A helical minibinder against a UPF0102 protein

A methionine stood out from a helix of the target, UPF0102 protein KHW56_06805 from Bacillota, offering its flexible, nonpolar side chain to a 74-residue minibinder. A leucine and a tyrosine lay on the same helix, and neighboring strands and loops completed the site.

Target sequence: MNALGRFGEDHAARWLQESGCTVLERGWRFGHGEIDLIILDGEDLAFVEVKTRSPDYLVRPAEAVGPAKRRKLIETALYYTMEHPEYSGYQPRFDVMEIVAQPADGSWSILEQTYWKGAFDVNGSL

Starting binder sequence: MKEEEKERLLKIYSKFLERAVEQIDDYIRQGRYELVETYIVFLEIILEELKNNGLDPKLSEKFKYFLKKFREVR

Folding the sequences together gives this model.
């Protein structure tokens, strides 16, 4: 993962924590799947995909999580629930956070942030 | 898939089925059918994996039995 992507995930984790969520995992992996963030948000267990890009991007992937990626996230989330029965009472939710950031003062400055709670359901439907 | 990983995965699937059956029954008693749907989809994913890899016909039949039972409730 490049520096921009690492910045975006770190920011997302902090932002979610400050918003009242509990961050359970960062970069959780099982088999060939990876989930950027796993959080508790009220009664929901949310699996968050973080998409970070620069503003000079010529083509914006407006809906960058396609069907194959959605299926992979759902499968990976299933394995998390299998390993963590303590969260069985929470409702699984699949989120996408998009962050647009540019270099600033030896770090990054966020220009835009959009957070879609429940961007797709457990069947992968938008 | 290595034989050790296969046996570990089957044990995980079996334990999850037991837990899921109990949890689904509880959600039905509470009238929380949206949570039932989530577990049904998870069980379907596991059943597909069991079938596609030719893993343990007995466990596959247990998944089929409970999936049929729970689909009839909704």
């Amino acid at each position: 993962m490049n520096a921009l992507g690492r910045f975006g995930e770190d920011h997302a984790a902090r932002w979610l924590q400050e918003s009242g969520c509990t961050v359970l995992e960062r970069g959780w992996r099982f088999g060939h799947g990876e989930i950027d963030l796993i959080i508790l948000d009220g009664e929901d267990l949310a699996f968050v995909e973080v998409k970070t890009r620069s503003p000079d991007y010529l083509v914006r992937p407006a809906e960058a999580v396609g069907p194959a990626k959605r299926r992979k996230l759902i499968e990976t989330a299933l394995y998390y629930t299998m390993e963590h029965p303590e969260y069985s009472g929470y409702q699984p939710r699949f989120d996408v956070m998009e962050i647009v950031a540019q270099p600033a003062d030896g770090s990054w400055s966020i220009l835009e942030q959009t957070y879609w709670k429940g961007a797709f359901d457990v069947n992968g439907s938008l | 898939m290595k034989e050790e990983e296969k046996e570990r995965l089957l044990k995980i699937y079996s334990k999850f089925l037991e837990r899921a059956v109990e949890q689904i029954d509880d959600y039905i008693r509470q009238g929380r059918y949206e949570l039932v749907e989530t577990y049904i989809v998870f069980l379907e994913i596991i059943l597909e994996e069991l079938k596609n890899n030719g893993l343990d016909p007995k466990l596959s039949e247990k998944f089929k039995y409970f999936l049929k039972k729970f689909r009839e409730v909704r």

All structures and binding outcomes described here came from computation, and none was measured.

In the starting design, the binder's first helix laid Ile12, Tyr13 and Phe16 against that methionine, Met82. Its second helix ran across the target's Leu78, Gln91, Pro92 and Val122. Each step edited the best design so far, called the parent, and was compared with it.

The first step was V41Q, at a valine of the second helix that rested on the target's Val122. Predicted affinity was lower, and the valine stayed. The glutamine only grazed the target's Ile74, which suggested that a longer, polar side chain was a poor substitute at this nonpolar contact.

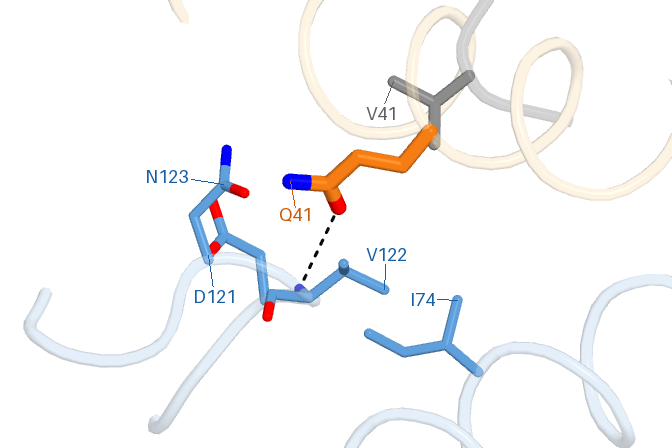
V41Q near the target's Ile74 and Val122, with the old side chain in gray, the new one in orange and target residues in blue. The close-ups each come from a single predicted structure, whose polar contacts are dashed; the text counts only contacts that most of the models share.

Next door, F42R replaced a phenylalanine that lay against the target's Leu78 and Pro92. The variant was predicted to bind far worse and was dropped. It could not be placed on the target with confidence. A likely cause was the cost of taking a charged group out of water and putting it among nonpolar side chains.

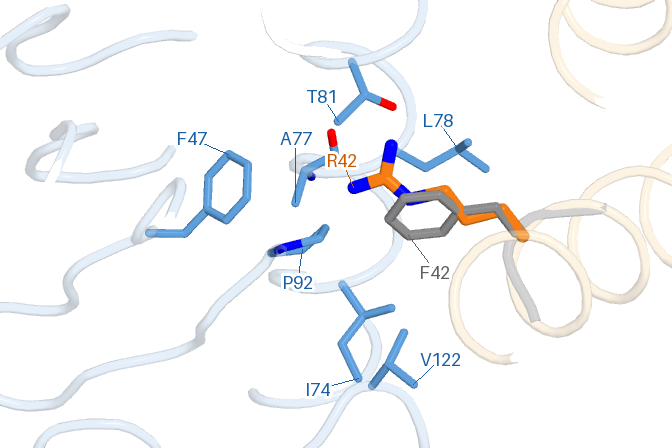
F42R laid onto the parent's pose, among the target's Leu78, Thr81, Pro92 and Val122.

F42M exchanged the same ring, between the target's Leu78 and Pro92, for a flexible nonpolar chain. This edit too was expected to hurt greatly, so Phe42 remained. Again no reliable pose emerged. Nonpolar character alone was apparently insufficient, and the breadth and stiffness of a ring seemed to matter.

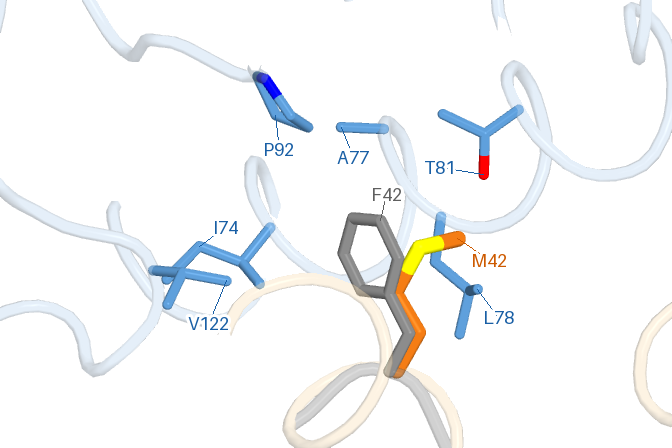
F42M laid onto the parent's pose, beside the target's Leu78, Thr81 and Pro92.

On the first helix, F16H altered a phenylalanine that touched the target's Leu78 and Met82. The edit was predicted to weaken binding and was not kept. The binder shifted, and the histidine met the target's Phe30, Tyr79 and Met82 but left Leu78. A smaller, more polar ring was probably a poorer partner for the leucine.

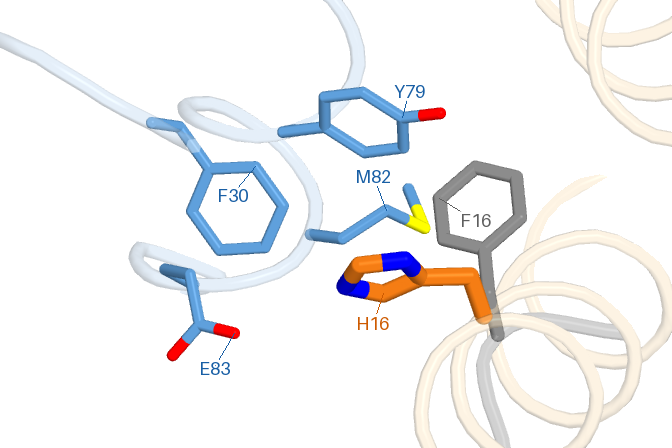
F16H with the parent laid onto the new pose, near the target's Phe30, Tyr79 and Met82.

The next step combined L9K and F42Y. The binder's Leu9, on the first helix, had no steady contact with the target, while Phe42 touched the target's Leu78 and Pro92. Predicted affinity was higher, and the variant became the parent. Lys9 lay against the target's Tyr79, and Tyr42 kept the old ring's partners while adding the target's Thr81 and Val122. Elsewhere, the binder's Arg8, Arg32 and Glu34 reached the target's Phe30, Gly89 and Gln91, respectively. Tyrosine may have filled the site more fully, but neither edit was tried alone, so the credit could not be divided.

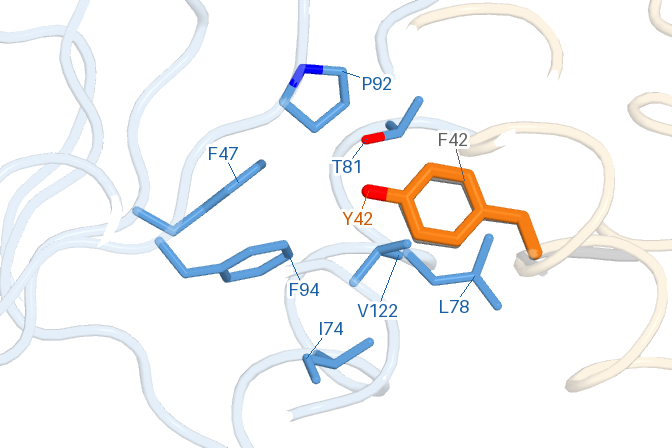
F42Y among the target's Leu78, Thr81, Pro92 and Val122.

E48M removed a glutamate of the second helix that formed a salt bridge with the target's Arg71. Predicted affinity was about the same, and the parent stood. The methionine found no lasting partner. The bridge probably contributed little, as often happens at the rim of an interface, where water competes for both charges.

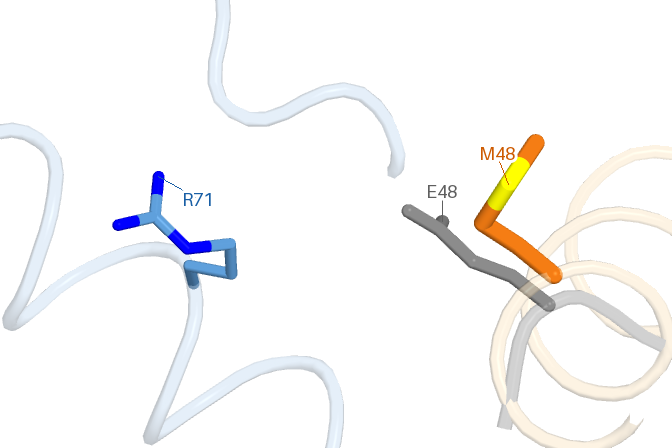
E48M beside the target's Arg71.

I12L changed a first-helix isoleucine, in contact with the target's Phe30, Met82 and Glu83, into its isomer. The design was predicted to bind far better and became the new parent. Leucine touched the same residues, so the contacts did not explain the gain. Because leucine branches farther from the backbone, it may have fitted more snugly or favored the helix more than isoleucine did.

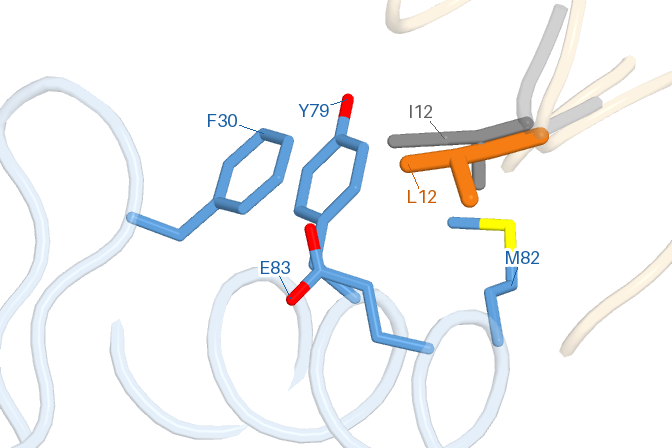
I12L near the target's Phe30, Met82 and Glu83.

At the adjacent position, Y13M replaced a tyrosine that leaned on the target's Tyr79 and Met82 and formed a hydrogen bond with the former. The edit was expected to hurt, and Tyr13 was retained. Methionine touched both residues but lacked the hydrogen bond, and although the binder's Glu49 now bonded to the target's Tyr79, other bonds to its Ser88 and Gln91 were lost. The hydroxyl, the ring or both probably mattered.

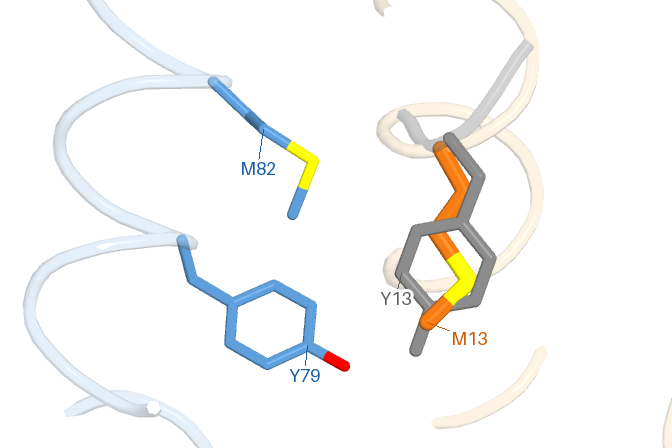
Y13M beside the target's Tyr79 and Met82.

I46V trimmed a carbon from a second-helix isoleucine that met the target's Leu78. Predicted affinity was lower, and the edit was set aside. Valine only brushed the target's Leu78 and Met82, and the binder's Tyr39 lost its hydrogen bond to the backbone of the target's Ser88. Nonpolar packing depends on close approach, and valine seemed too short to provide it.

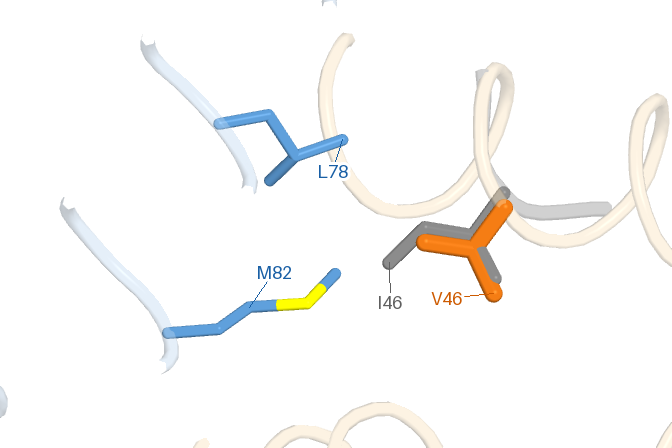
I46V near the target's Leu78 and Met82.

E34R reversed the charge of a second-helix residue lying against the target's Gln91. The variant was predicted to bind about as well as the parent, which was kept. Arginine touched the same glutamine, suggesting that this contact with a neutral partner did not depend on the sign of the charge.

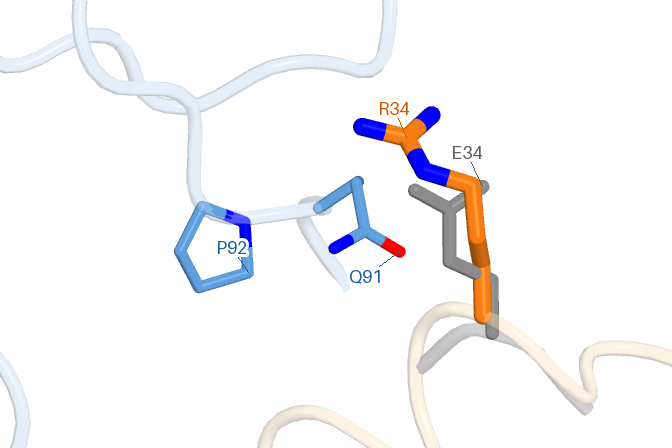
E34R beside the target's Gln91 and Pro92.

I45T and I46M together changed neighboring binder isoleucines that both touched the target's Leu78. The pair was predicted to weaken binding greatly and was discarded. Both new residues still met that leucine, and Met46 also reached the target's Met82, so the contacts left the loss unexplained. Threonine's polarity or methionine's flexibility could have been responsible, but the step did not separate them.

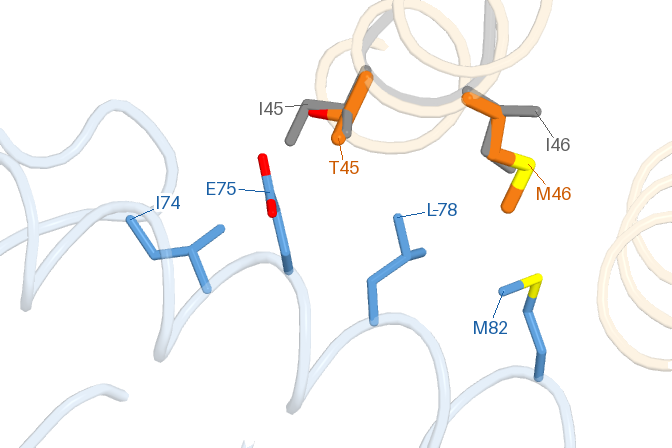
I45T and I46M near the target's Ile74, Glu75, Leu78 and Met82.

Another paired step made V41A and Y42N. The binder's Val41 had touched the target's Val122 and Asn123, and its Tyr42 the target's Leu78, Thr81, Pro92 and Val122. Predicted affinity was far lower, and neither edit was adopted. The binder took up no dependable position, probably because shrinking both side chains removed much of the second helix's packing surface.

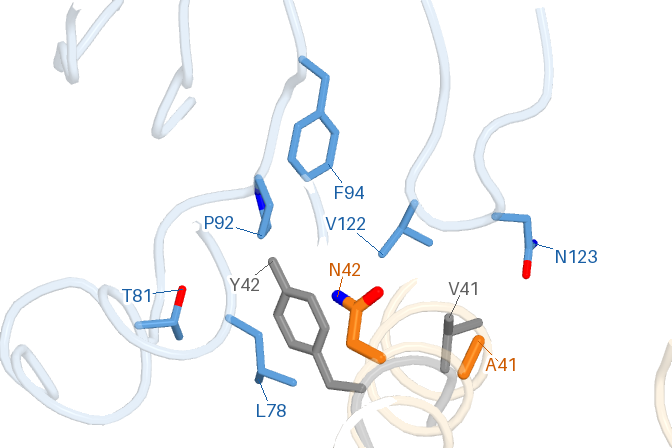
V41A and Y42N laid onto the parent's pose, near the target's Leu78, Pro92, Val122 and Asn123.

Y42N was then made alone, taking the ring from among the target's Leu78, Thr81, Pro92 and Val122 while sparing the binder's Val41. This variant was also predicted to bind far worse, and Tyr42 stayed. Of those partners, asparagine reached only Leu78. The edit was thus sufficient for a large loss without V41A and, like arginine and methionine before it, pointed to a need for an aromatic ring here.

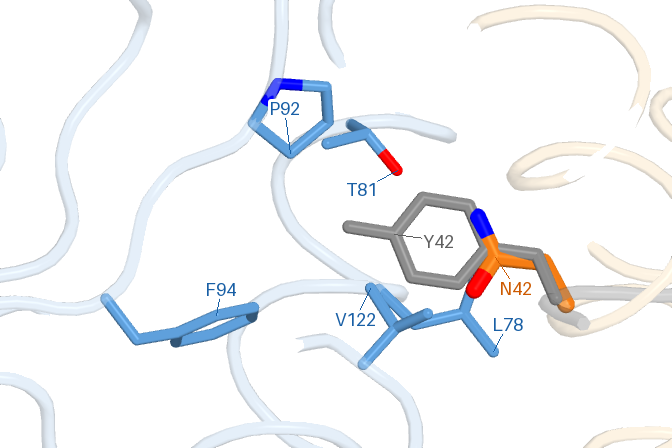
Y42N among the target's Leu78, Thr81, Pro92 and Val122.

Q23D put a shorter, acidic residue in place of a first-helix glutamine that was hydrogen-bonded to the target's Ser88. Predicted affinity hardly moved, and the parent was unchanged. Aspartate made only glancing contact with the serine. Water could presumably replace the lost bond at little cost.

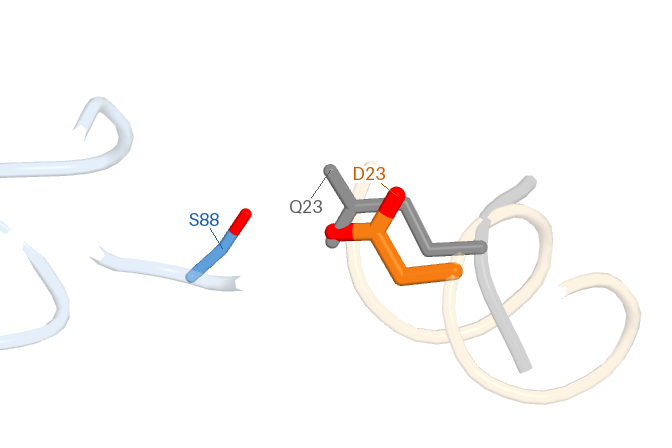
Q23D beside the target's Ser88.

N52R added a positive charge on the second helix, where the asparagine had no persistent contact with the target. The edit was expected neither to help nor to hurt and was not carried forward. Arginine likewise found no steady partner and probably remained in solvent.

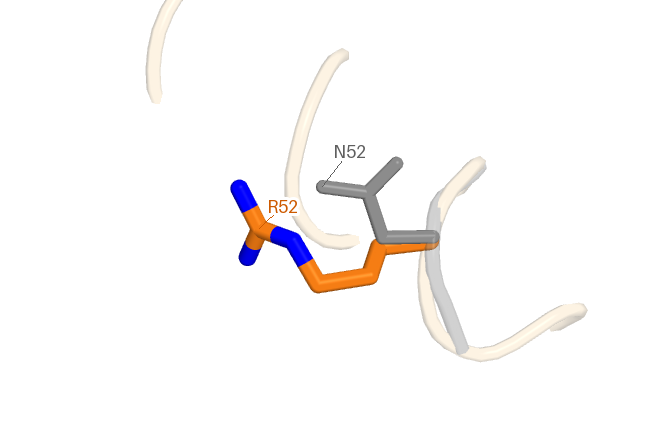
N52R, with no target residue close enough to be drawn.

F16M substituted a flexible chain for the binder ring that covered the target's Leu78 and Met82. Predicted affinity was far lower, so Phe16 remained. No trustworthy pose was found. Histidine had been less damaging here, though in an earlier parent, and together the two edits suggested that the position needed both a flat ring and a nonpolar face.

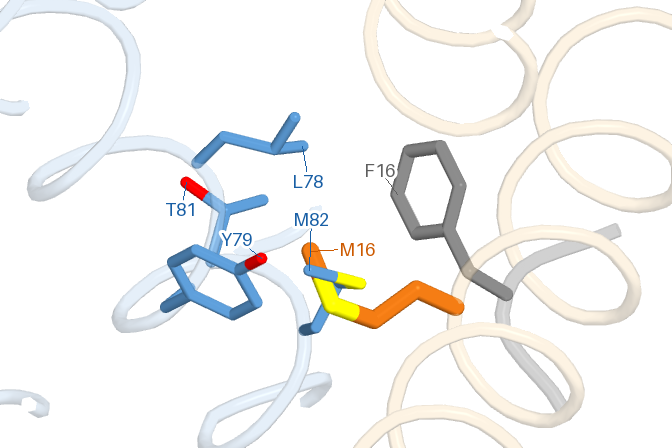
F16M laid onto the parent's pose, near the target's Leu78 and Met82.

T38Q lengthened a second-helix threonine that formed a hydrogen bond with the target's Gln91 and sat against its Pro92 and Val122. The edit was expected to hurt badly and was rejected. Glutamine preserved those contacts, but the binder's Arg19, Gln23 and Tyr27 lost interactions with the target's Met82, Ser88 and Gly89, respectively. The larger side chain may have eased the first helix away from the target, although the local contacts gave no clear cause.

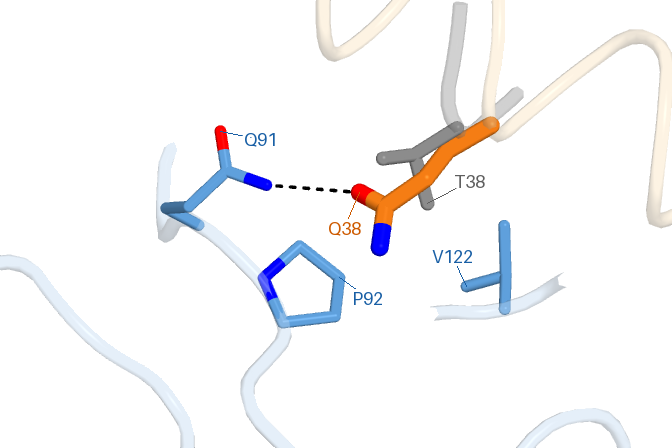
T38Q beside the target's Gln91, Pro92 and Val122.

E49I was combined with N52R, at two second-helix positions that had no steady hold on the target. Predicted affinity stayed about level, and the parent was retained. Ile49 touched the target's Glu75, and Arg52 formed a salt bridge with it but also came near the like charge of the target's Arg71. That repulsion, along with hydrogen bonds lost by the binder's Arg19 and Gln23, may have offset the new contacts.

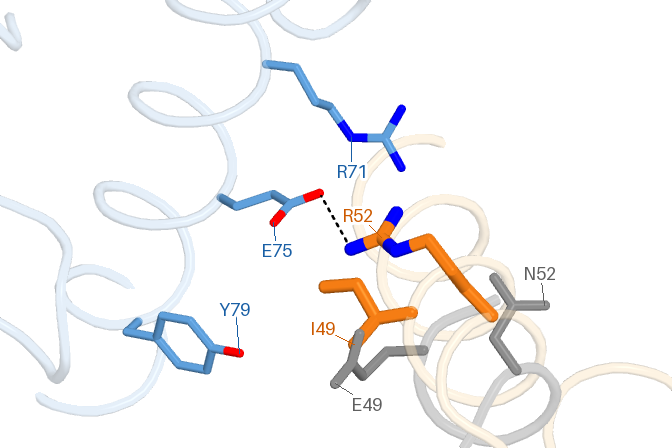
E49I and N52R near the target's Arg71, Glu75 and Tyr79.

In the loop between the first and second helices, R32K replaced an arginine that donated a hydrogen bond to the backbone of the target's Gly89. Binding was predicted to be essentially unchanged, and Arg32 stayed. Lysine scarcely reached the glycine, so this peripheral bond appeared dispensable.

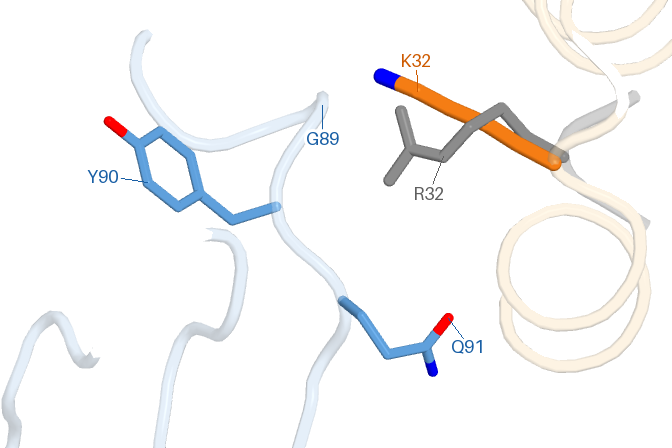
R32K near the target's Gly89, Tyr90 and Gln91.

The best design overall carried L9K, F42Y and I12L. It was predicted to bind far better than the starting design, and its interface was modelled with confidence.

Final binder sequence: MKEEEKERKLKLYSKFLERAVEQIDDYIRQGRYELVETYIVYLEIILEELKNNGLDPKLSEKFKYFLKKFREVR

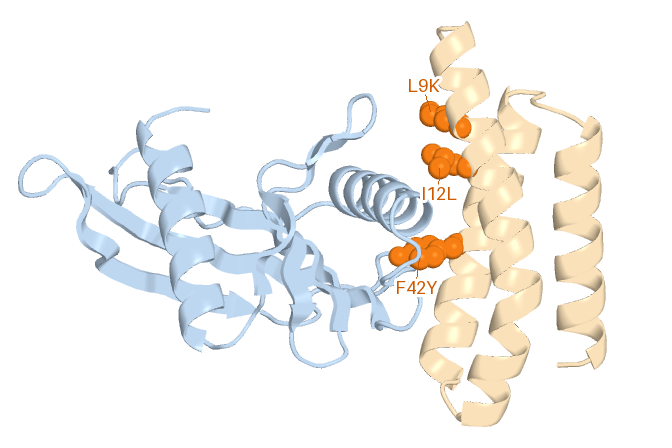
The whole final complex, with the target in pale blue, the binder in pale orange and the side chains changed by L9K, I12L and F42Y as orange spheres.

The predictions favored a binder that closely covered the target's nonpolar surface from Met82 and Leu78 across to Pro92 and Val122. Aromatic rings at binder positions 16 and 42 appeared to anchor it: phenylalanine at 16, and phenylalanine or tyrosine at 42, with tyrosine preferred in the company of Lys9. Around them, the predictions favored leucine over isoleucine at 12, tyrosine at 13 facing the target's Tyr79, a compact threonine at 38 facing its Gln91, valine at 41, and isoleucines at 45 and 46, although 45 was never changed alone.

The predictions disfavored replacing either anchoring ring with a charged, polar or flexible side chain, shortening the binder's Ile46, or putting glutamine at 38 or 41. Edits at the peripheral binder positions 23, 32, 34, 48, 49 and 52 made little difference, even when they formed or broke a salt bridge. Predicted affinity for this target seemed to depend mostly on the exact shapes of the side chains over its nonpolar patch.